The target is ribosome maturation factor RimM from Lactobacillales.

Target sequence: MEYFDVGKIVNTQGLKGELRVQPITDFPDQRFKKGEKVTAFLKDGKTVELEVDGKRKHKNFVLIHFKGLDSINDVTFLKPSILKITREQQENLELDPDTYFYHEIIGLDVFKENGELVGTVKDIMELGPNDVWVVKRNNQPDLLLPKIDDVIKNVDLKNHKIIVDVLEGLE

Starting nanobody, numbered sequentially along the chain: EVQLVESGGGLVQPGRSLTLSCAASGFISSDDIMGWYRQAPGKQRELVAAIQGGGAGYADSVKGRFTISRDNAKNSIYLQMNSLRPEDTALYYCAAFLISIPRQYWGQGTQVTVSS

Co-folded model of the target and the binder:
Amino acid sequence: MEYFDVGKIVNTQGLKGELRVQPITDFPDQRFKKGEKVTAFLKDGKTVELEVDGKRKHKNFVLIHFKGLDSINDVTFLKPSILKITREQQENLELDPDTYFYHEIIGLDVFKENGELVGTVKDIMELGPNDVWVVKRNNQPDLLLPKIDDVIKNVDLKNHKIIVDVLEGLE
Amino acid sequence: EVQLVESGGGLVQPGRSLTLSCAASGFISSDDIMGWYRQAPGKQRELVAAIQGGGAGYADSVKGRFTISRDNAKNSIYLQMNSLRPEDTALYYCAAFLISIPRQYWGQGTQVTVSS
Repeated sequence: MEYFDVGKIVNTQGLKGELRVQPITDFPDQRFKKGEKVTAFLKDGKTVELEVDGKRKHKNFVLIHFKGLDSINDVTFLKPSILKITREQQENLELDPDTYFYHEIIGLDVFKENGELVGTVKDIMELGPNDVWVVKRNNQPDLLLPKIDDVIKNVDLKNHKIIVDVLEGLE
Repeated sequence: EVQLVESGGGLVQPGRSLTLSCAASGFISSDDIMGWYRQAPGKQRELVAAIQGGGAGYADSVKGRFTISRDNAKNSIYLQMNSLRPEDTALYYCAAFLISIPRQYWGQGTQVTVSS
């Protein structure tokens, strides 16, 4: 079975079972999202299957909590370890149509469904429930678009454009 | 219908601090985006800071000096502005973007003047 590295557990954090993880993946938000499963490869060669039930950012690390491991005593044995996913898991993430690299999105032109040019993506903010795409506009304030299906309708990387649904004239 | 009312603007000396407040009337959930924009004379209105849920983002020009915060019980956001500079002089607008109806709402603005 082929595995890919996605992170390294480097230390414990606090008393409630959080672990400091150094990400190895380009998609840490998606890879360590609640419900995602990973395999920890321990120093002694043993493996442990884990399910993410919480994460938060901490400067240079992601703090991850795993389902059922609610105490520092439950997780100390995982330090150090390499978190890996199977090839099948990697392929499933790569097939998710809503997953994009930030550098692929920044610079794309944004159009309404009727073809009207809205602006160009200048930045992406990770604020919490969803990413927010910051769109610069000609002679208008920057527009904040949440990355959700009701707002971001289509991303066409080949043609360098994004289709959105936002209300006209209510800015 | 959402209304946004800013307060806390004024005249301050460079290097000093000021806190802006924005009270929202109407329903805004913690998952809706709120933020601060500013418009200096002769310039476009620019994003300063945004907050959604527990996360905050900042424009590069204010990182480390400004802090956005949210009090859901008071249906309000705040902008703590430290180490103010003359280039921070602007009309500061509160803004909200409601996820359930993807529409952006604006306050009337509060003036911040940092005299050199």

All structures and binding changes described here come from computational prediction, and none has been measured.

## Round 1: Position 33

Mutating the binder's Ile33 to Phe in CDR1 gives a large predicted loss. Isoleucine rests against target Val132 and Pro146, whereas the phenylalanine variant cannot be placed reliably on the target. The ring is probably too bulky for this hydrophobic spot. The starting sequence remains the working design.

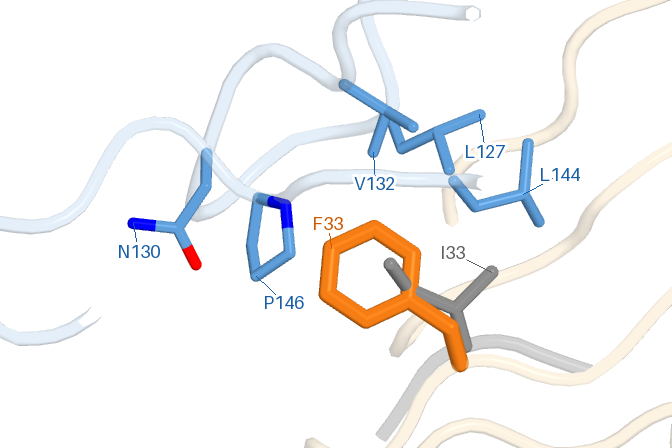
Ile33 to Phe near target Val132, Leu144 and Pro146, with the old side chain gray, the new one orange and target residues blue. Here and below, any dashes link polar atoms that lie close in one sampled model; the description keeps to bonds found in a majority of the models.

## Round 2: Positions 54 and 57

Gly54 to Ser and Gly57 to Ala, both in CDR2, together leave predicted binding about unchanged. Ser54 only grazes target Leu127, while Ala57 settles against target Met125. CDR3 adds contacts with target Val151 and Gly169, but binder Leu47 loses target Val134, so the changes may offset each other. Neither mutation is kept.

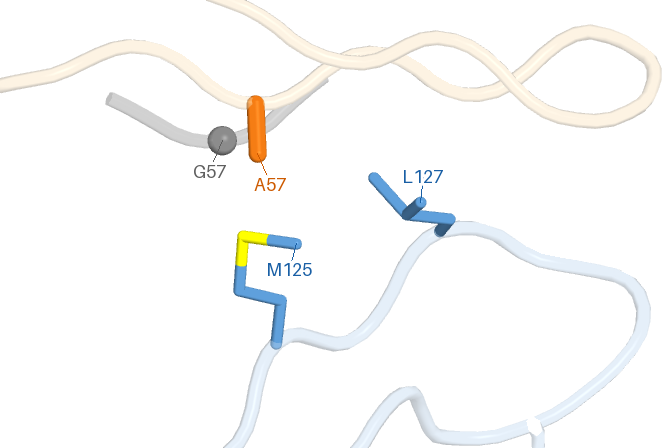
Gly57 to Ala beside target Met125 and Leu127.

## Round 3: Position 102

Pro102 to Lys in CDR3 is predicted to improve binding. Proline offers just a backbone hydrogen bond to target Leu167. Lysine preserves it, forms a salt bridge with target Asp165 and hydrogen-bonds to the backbone of target Asp150. Binder Gln104 also gains hydrogen bonds to the target backbone at Asp142 and Leu144. A long, positive side chain appears to suit this acidic patch despite the nearby target Lys153, and Lys102 enters the working design.

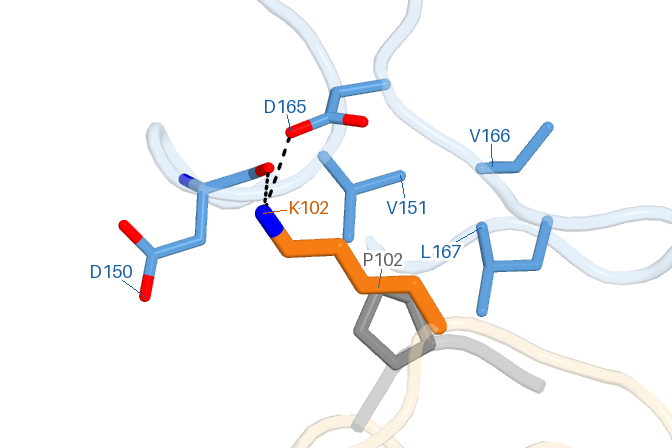
Pro102 to Lys with target Asp150, Asp165 and Leu167.

## Round 4: Position 103

With Arg103 to Tyr in CDR3, the design ranks worse. Arginine lies against target Leu167 and hydrogen-bonds to the backbone of target Glu168; tyrosine trades both for contact with target Gly169. Binder Ile99 also loses target Ile148, and binder Gln104 its bond to target Asp142, suggesting that the ring unsettles the loop. Arg103 stays.

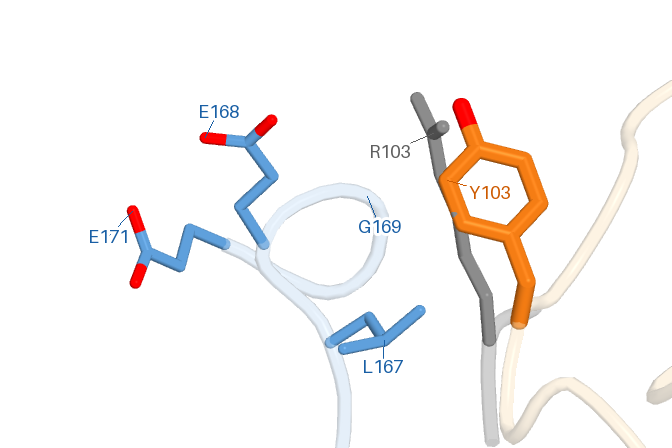
Arg103 to Tyr near target Leu167, Glu168 and Gly169.

## Round 5: Position 57

Gly57 to Tyr in CDR2 brings a predicted loss. Tyrosine leans on target Met125, which glycine only brushes, but binder Leu47 and Ile99 part from target Val134 and Ile148, respectively. Making room for the ring may cost more than its contact returns, and the mutation is dropped.

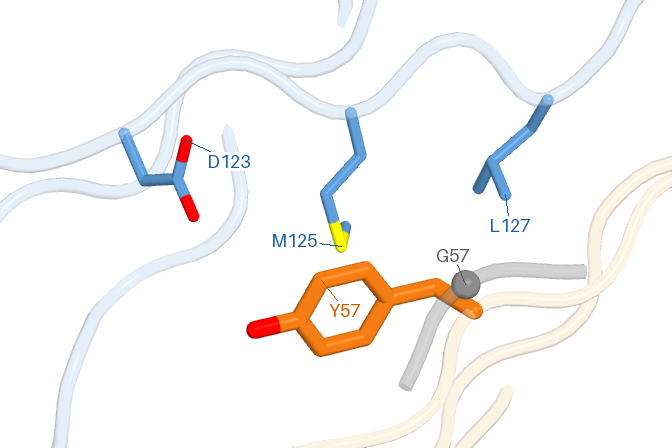
Gly57 to Tyr with target Asp123, Met125 and Leu127.

## Round 6: Positions 52 and 102

Combining Gln52 to Ala in CDR2 with Lys102 to Pro in CDR3 is predicted to impair binding. Ala52 gives up contact with target Pro129 and a hydrogen bond to target Asn130, though it gains a backbone bond to target Gly128. Pro102 removes the salt bridge to target Asp165. Undoing round 3 plausibly contributes to the loss, but alanine's share cannot be separated. Neither is retained.

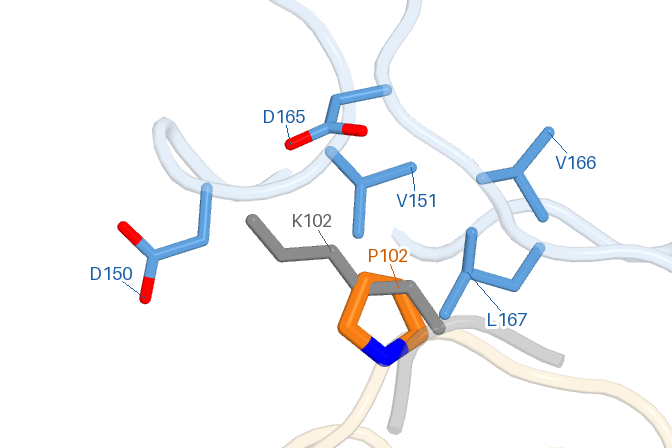
Lys102 to Pro near target Asp150, Asp165 and Leu167.

## Round 7: Positions 55 and 104

Gly55 to Tyr in CDR2 and Gln104 to Tyr in CDR3 rank worse as a pair. Tyr55 lies against target Leu127 and Gly128. Tyr104 reaches target Gly169 and Leu170 but lacks glutamine's hydrogen bond to target Asp142. Meanwhile, binder Phe97 and Ile99 lose target Leu145 and Ile148, respectively. Either mutation could be responsible, and both are discarded.

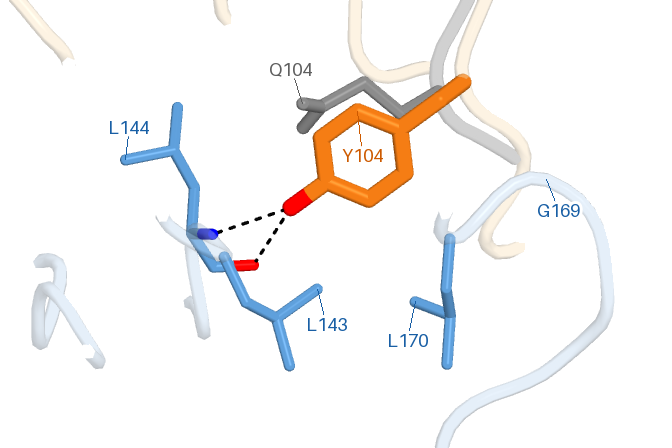
Gln104 to Tyr, with the old binder overlaid on the new pose, near target Leu143, Leu144, Gly169 and Leu170.

## Round 8: Position 58

Tyr58 to Trp in CDR2 produces a predicted loss. Both rings make only glancing contact with target Met125, so the contacts do not explain the result. Tyr58 stays.

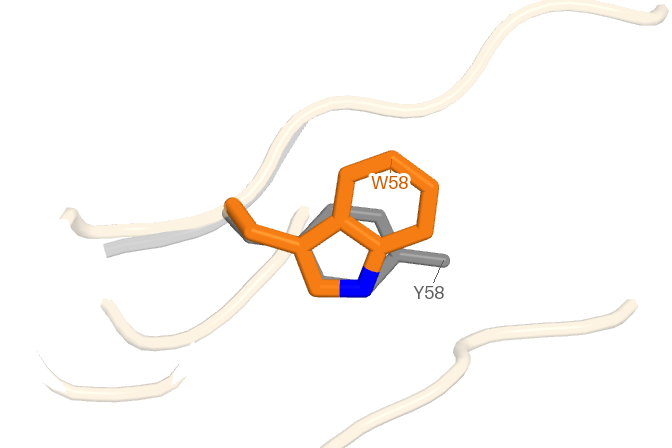
Tyr58 to Trp, with no target residue close enough to draw.

## Round 9: Position 33

Ile33 to Val in CDR1 yields a predicted gain. Valine touches the same target residues, Val132, Leu144 and Pro146, and binder Phe97 now reaches target Leu144 too. Removing one carbon while keeping a branched, hydrophobic shape may let the surfaces fit more closely. Val33 is carried forward.

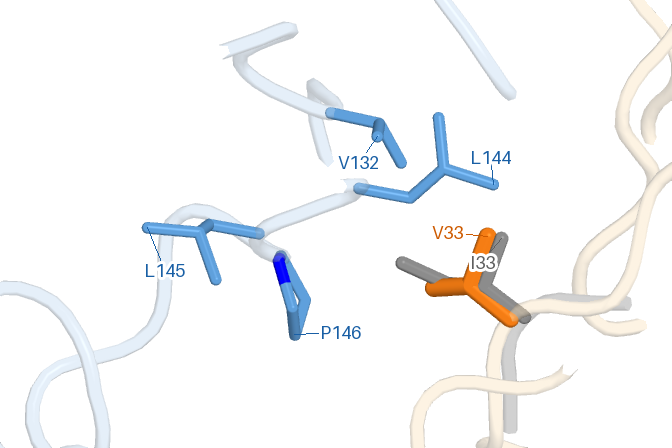
Ile33 to Val with target Val132, Leu144 and Pro146.

## Round 10: Position 52

Gln52 to Ile in CDR2 ranks about level with the working design. Glutamine's contact with target Pro129 and hydrogen bond to target Asn130 give way to hydrophobic packing against target Leu127 and Val132. The exchange seems roughly even, and Gln52 stays.

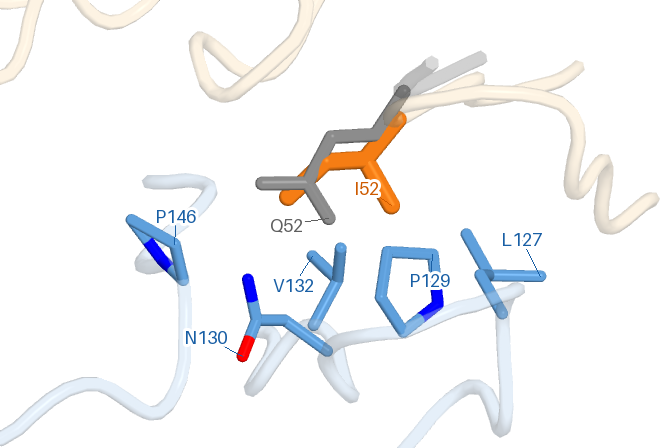
Gln52 to Ile near target Leu127, Pro129, Asn130 and Val132.

## Round 11: Position 99

In CDR3, Ile99 to Thr is predicted to impair binding. Isoleucine sits against target Pro146 and Ile148, while threonine merely skims target Pro146 and Asp150. The smaller, more polar side chain probably covers this hydrophobic surface less well, and Ile99 is retained.

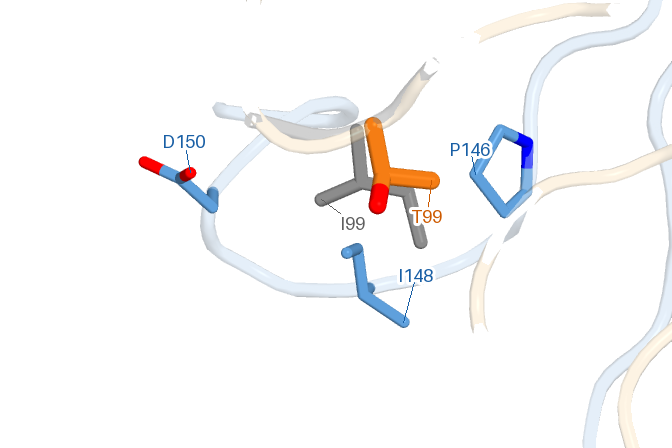
Ile99 to Thr beside target Pro146, Ile148 and Asp150.

## Round 12: Positions 102 and 103

Lys102 to Ser together with Arg103 to Asn in CDR3 causes a large predicted loss. Ser102 bonds to the target backbone at Asp165 and Leu167, but lysine's salt bridges, by now to both target Asp150 and Asp165, disappear. Asn103 touches target Leu167 and Leu170 without arginine's bond to target Glu168. Removing two long, positive side chains beside an acidic surface is a likely cause, though their shares are unknown. Neither mutation is kept.

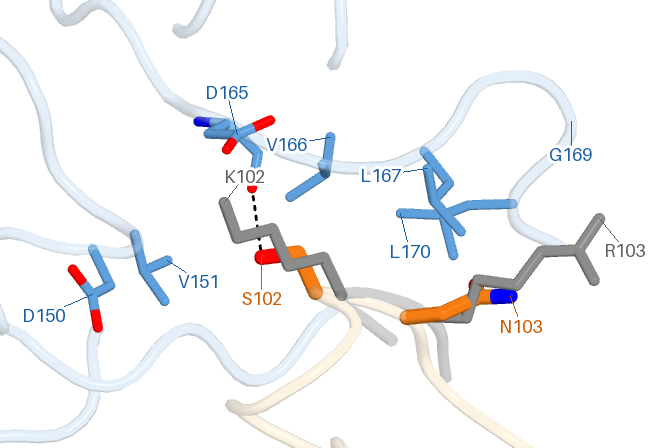
Lys102 to Ser and Arg103 to Asn with target Asp150, Asp165, Leu167 and Leu170.

## Round 13: Positions 52 and 101

Pairing Gln52 to Ile in CDR2 with Ile101 to Thr in CDR3 makes the design rank better. Ile52 again exchanges the bond to target Asn130 for packing against target Leu127 and Val132. Residue 101 hardly meets target Leu167 before or after. Since Ile52 alone is neutral in round 10, Thr101 appears to matter, by itself or in combination, although the contacts do not show how. Both join the working design.

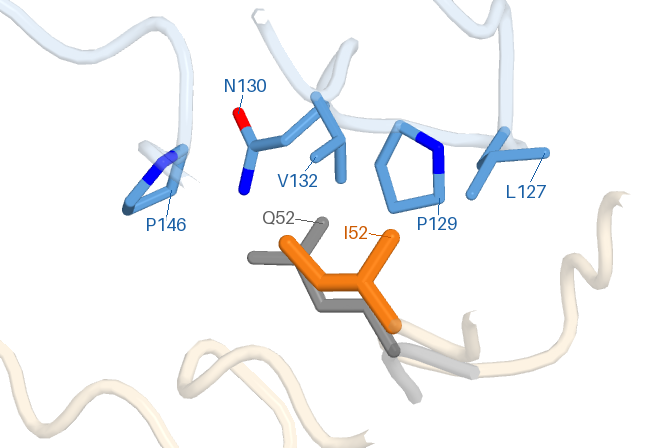
Gln52 to Ile with target Leu127, Asn130 and Val132.

## Round 14: Position 56

Ala56 to Leu in CDR2 results in a predicted loss. Like alanine, leucine only brushes target Leu127, so the added bulk gains no packing, and the contacts offer no clear reason for the decline. Ala56 remains.

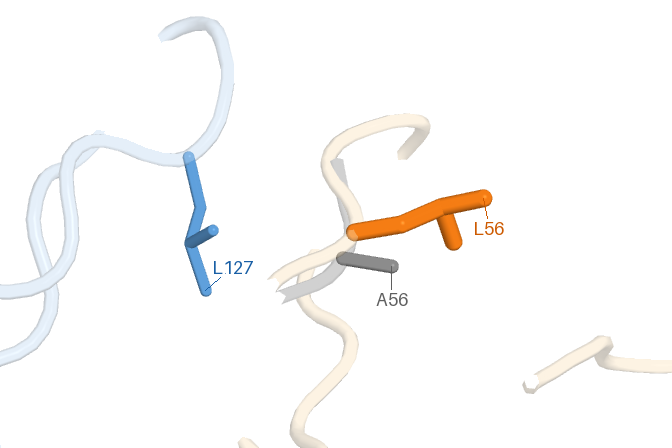
Ala56 to Leu beside target Leu127.

## Round 15: Position 103

Arg103 to Val in CDR3 makes little difference to predicted binding. Valine keeps the contact with target Leu167 but loses the salt bridge that arginine now makes with target Glu171. That bridge thus seems dispensable, perhaps offset by new packing of binder Ala50 on target Met125 and binder Ile99 on target Val151. The working design keeps Arg103.

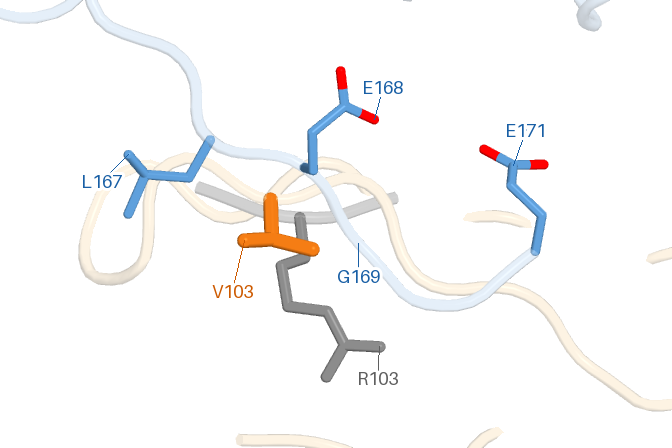
Arg103 to Val near target Leu167 and Glu171.

## Round 16: Position 102

After Lys102 to Gln in CDR3, the design ranks about the same. Glutamine forfeits the salt bridges but hydrogen-bonds to both the side chain and backbone of target Asp165, and lies along target Val166 and Leu167. A long, neutral hydrogen-bond donor can apparently stand in for the charge. Lys102 stays.

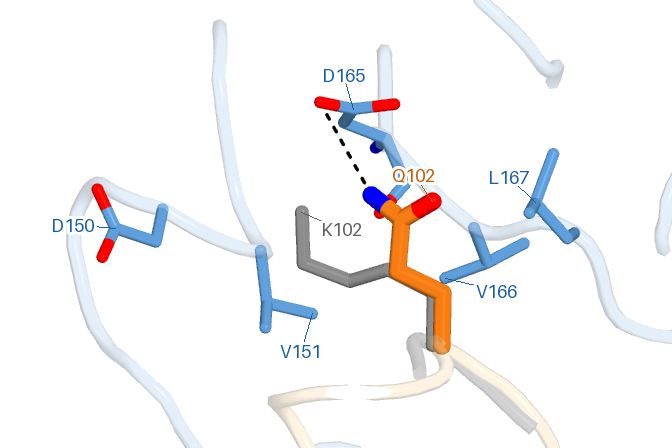
Lys102 to Gln with target Asp150, Asp165, Val166 and Leu167.

## Round 17: Position 33

Val33 to Phe in CDR1 is predicted to impair binding severely. Valine nestles against target Val132, Leu144 and Pro146, but with phenylalanine no dependable arrangement of the complex emerges. This echoes round 1 and supports a size limit here. Val33 is retained.

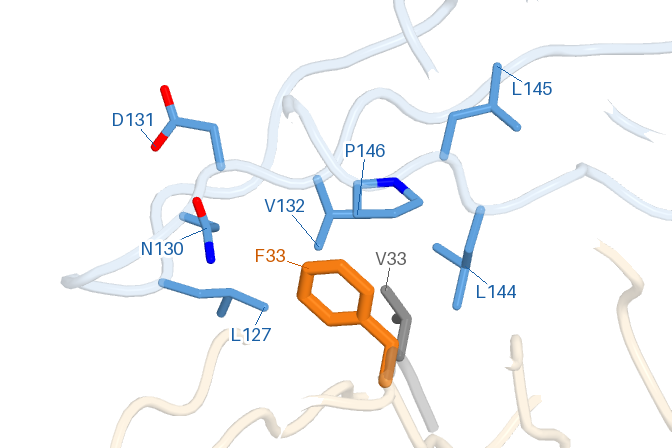
Val33 to Phe near target Val132, Leu144 and Pro146.

## Round 18: Position 55

Gly55 to Asp in CDR2 leaves the prediction essentially unchanged. Where glycine makes only faint contact, aspartate meets target Leu127 and Pro129 and hydrogen-bonds to target Asn130. However, the binder's framework residues Tyr37, Arg45 and Leu47 each lose an interaction, which may cancel the benefit. The mutation is not adopted.

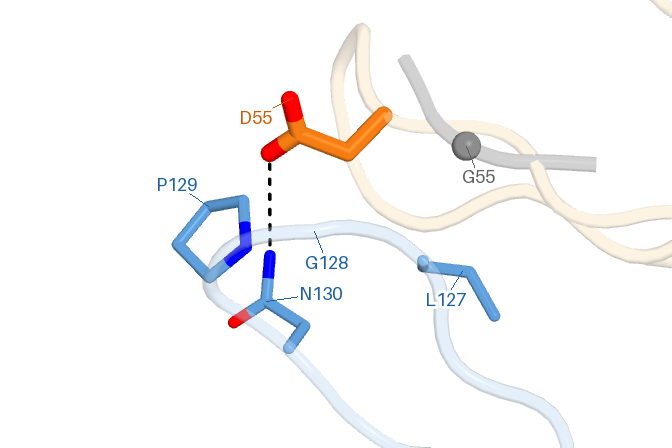
Gly55 to Asp with target Leu127, Pro129 and Asn130.

## The final design and what RimM favors

The best design overall comes from round 13 and ranks far better than the start. It carries Ile33 to Val, Gln52 to Ile, Ile101 to Thr and Pro102 to Lys.

Final sequence: EVQLVESGGGLVQPGRSLTLSCAASGFISSDDVMGWYRQAPGKQRELVAAIIGGGAGYADSVKGRFTISRDNAKNSIYLQMNSLRPEDTALYYCAAFLISTKRQYWGQGTQVTVSS

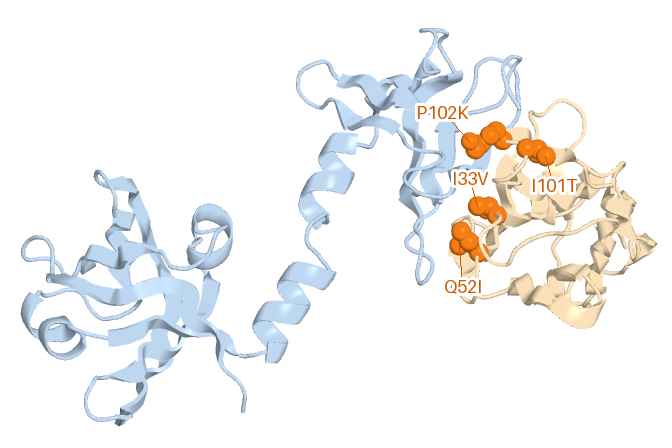
The final complex, with the target pale blue, the binder pale orange and side chains that differ from the start as orange spheres.

The predictions favor a closely fitted hydrophobic center. Binder position 33 does best with a small, branched valine against target Val132, Leu144 and Pro146, and position 99 prefers isoleucine to threonine against target Pro146 and Ile148. Binder Phe97, never varied, covers target Leu143 through Pro146, Val151 and Val166. Binder Ile52 extends the packing to target Leu127, with a predicted gain only alongside Thr101.

At the target's acidic Asp150 and Asp165, the predictions favor a long hydrogen-bond donor at binder position 102, either lysine or glutamine. Position 103 accepts arginine or valine against target Leu167. Binder Tyr37 and Gln104 hydrogen-bond to the target backbone, while framework Arg45 and Trp106 rest on target Pro141 and framework Leu47 on target Met125, Val134 and Leu144. None of these five is tested individually.

The predictions argue most strongly against phenylalanine at binder position 33 and against short, neutral residues at 102 and 103 together. They also disfavor the bulkier Leu56, Tyr57 and Trp58, tyrosine at 103, and paired tyrosines at 55 and 104. Several of these add local contacts while existing packing is lost elsewhere, so a new contact is best judged by what happens across the whole interface.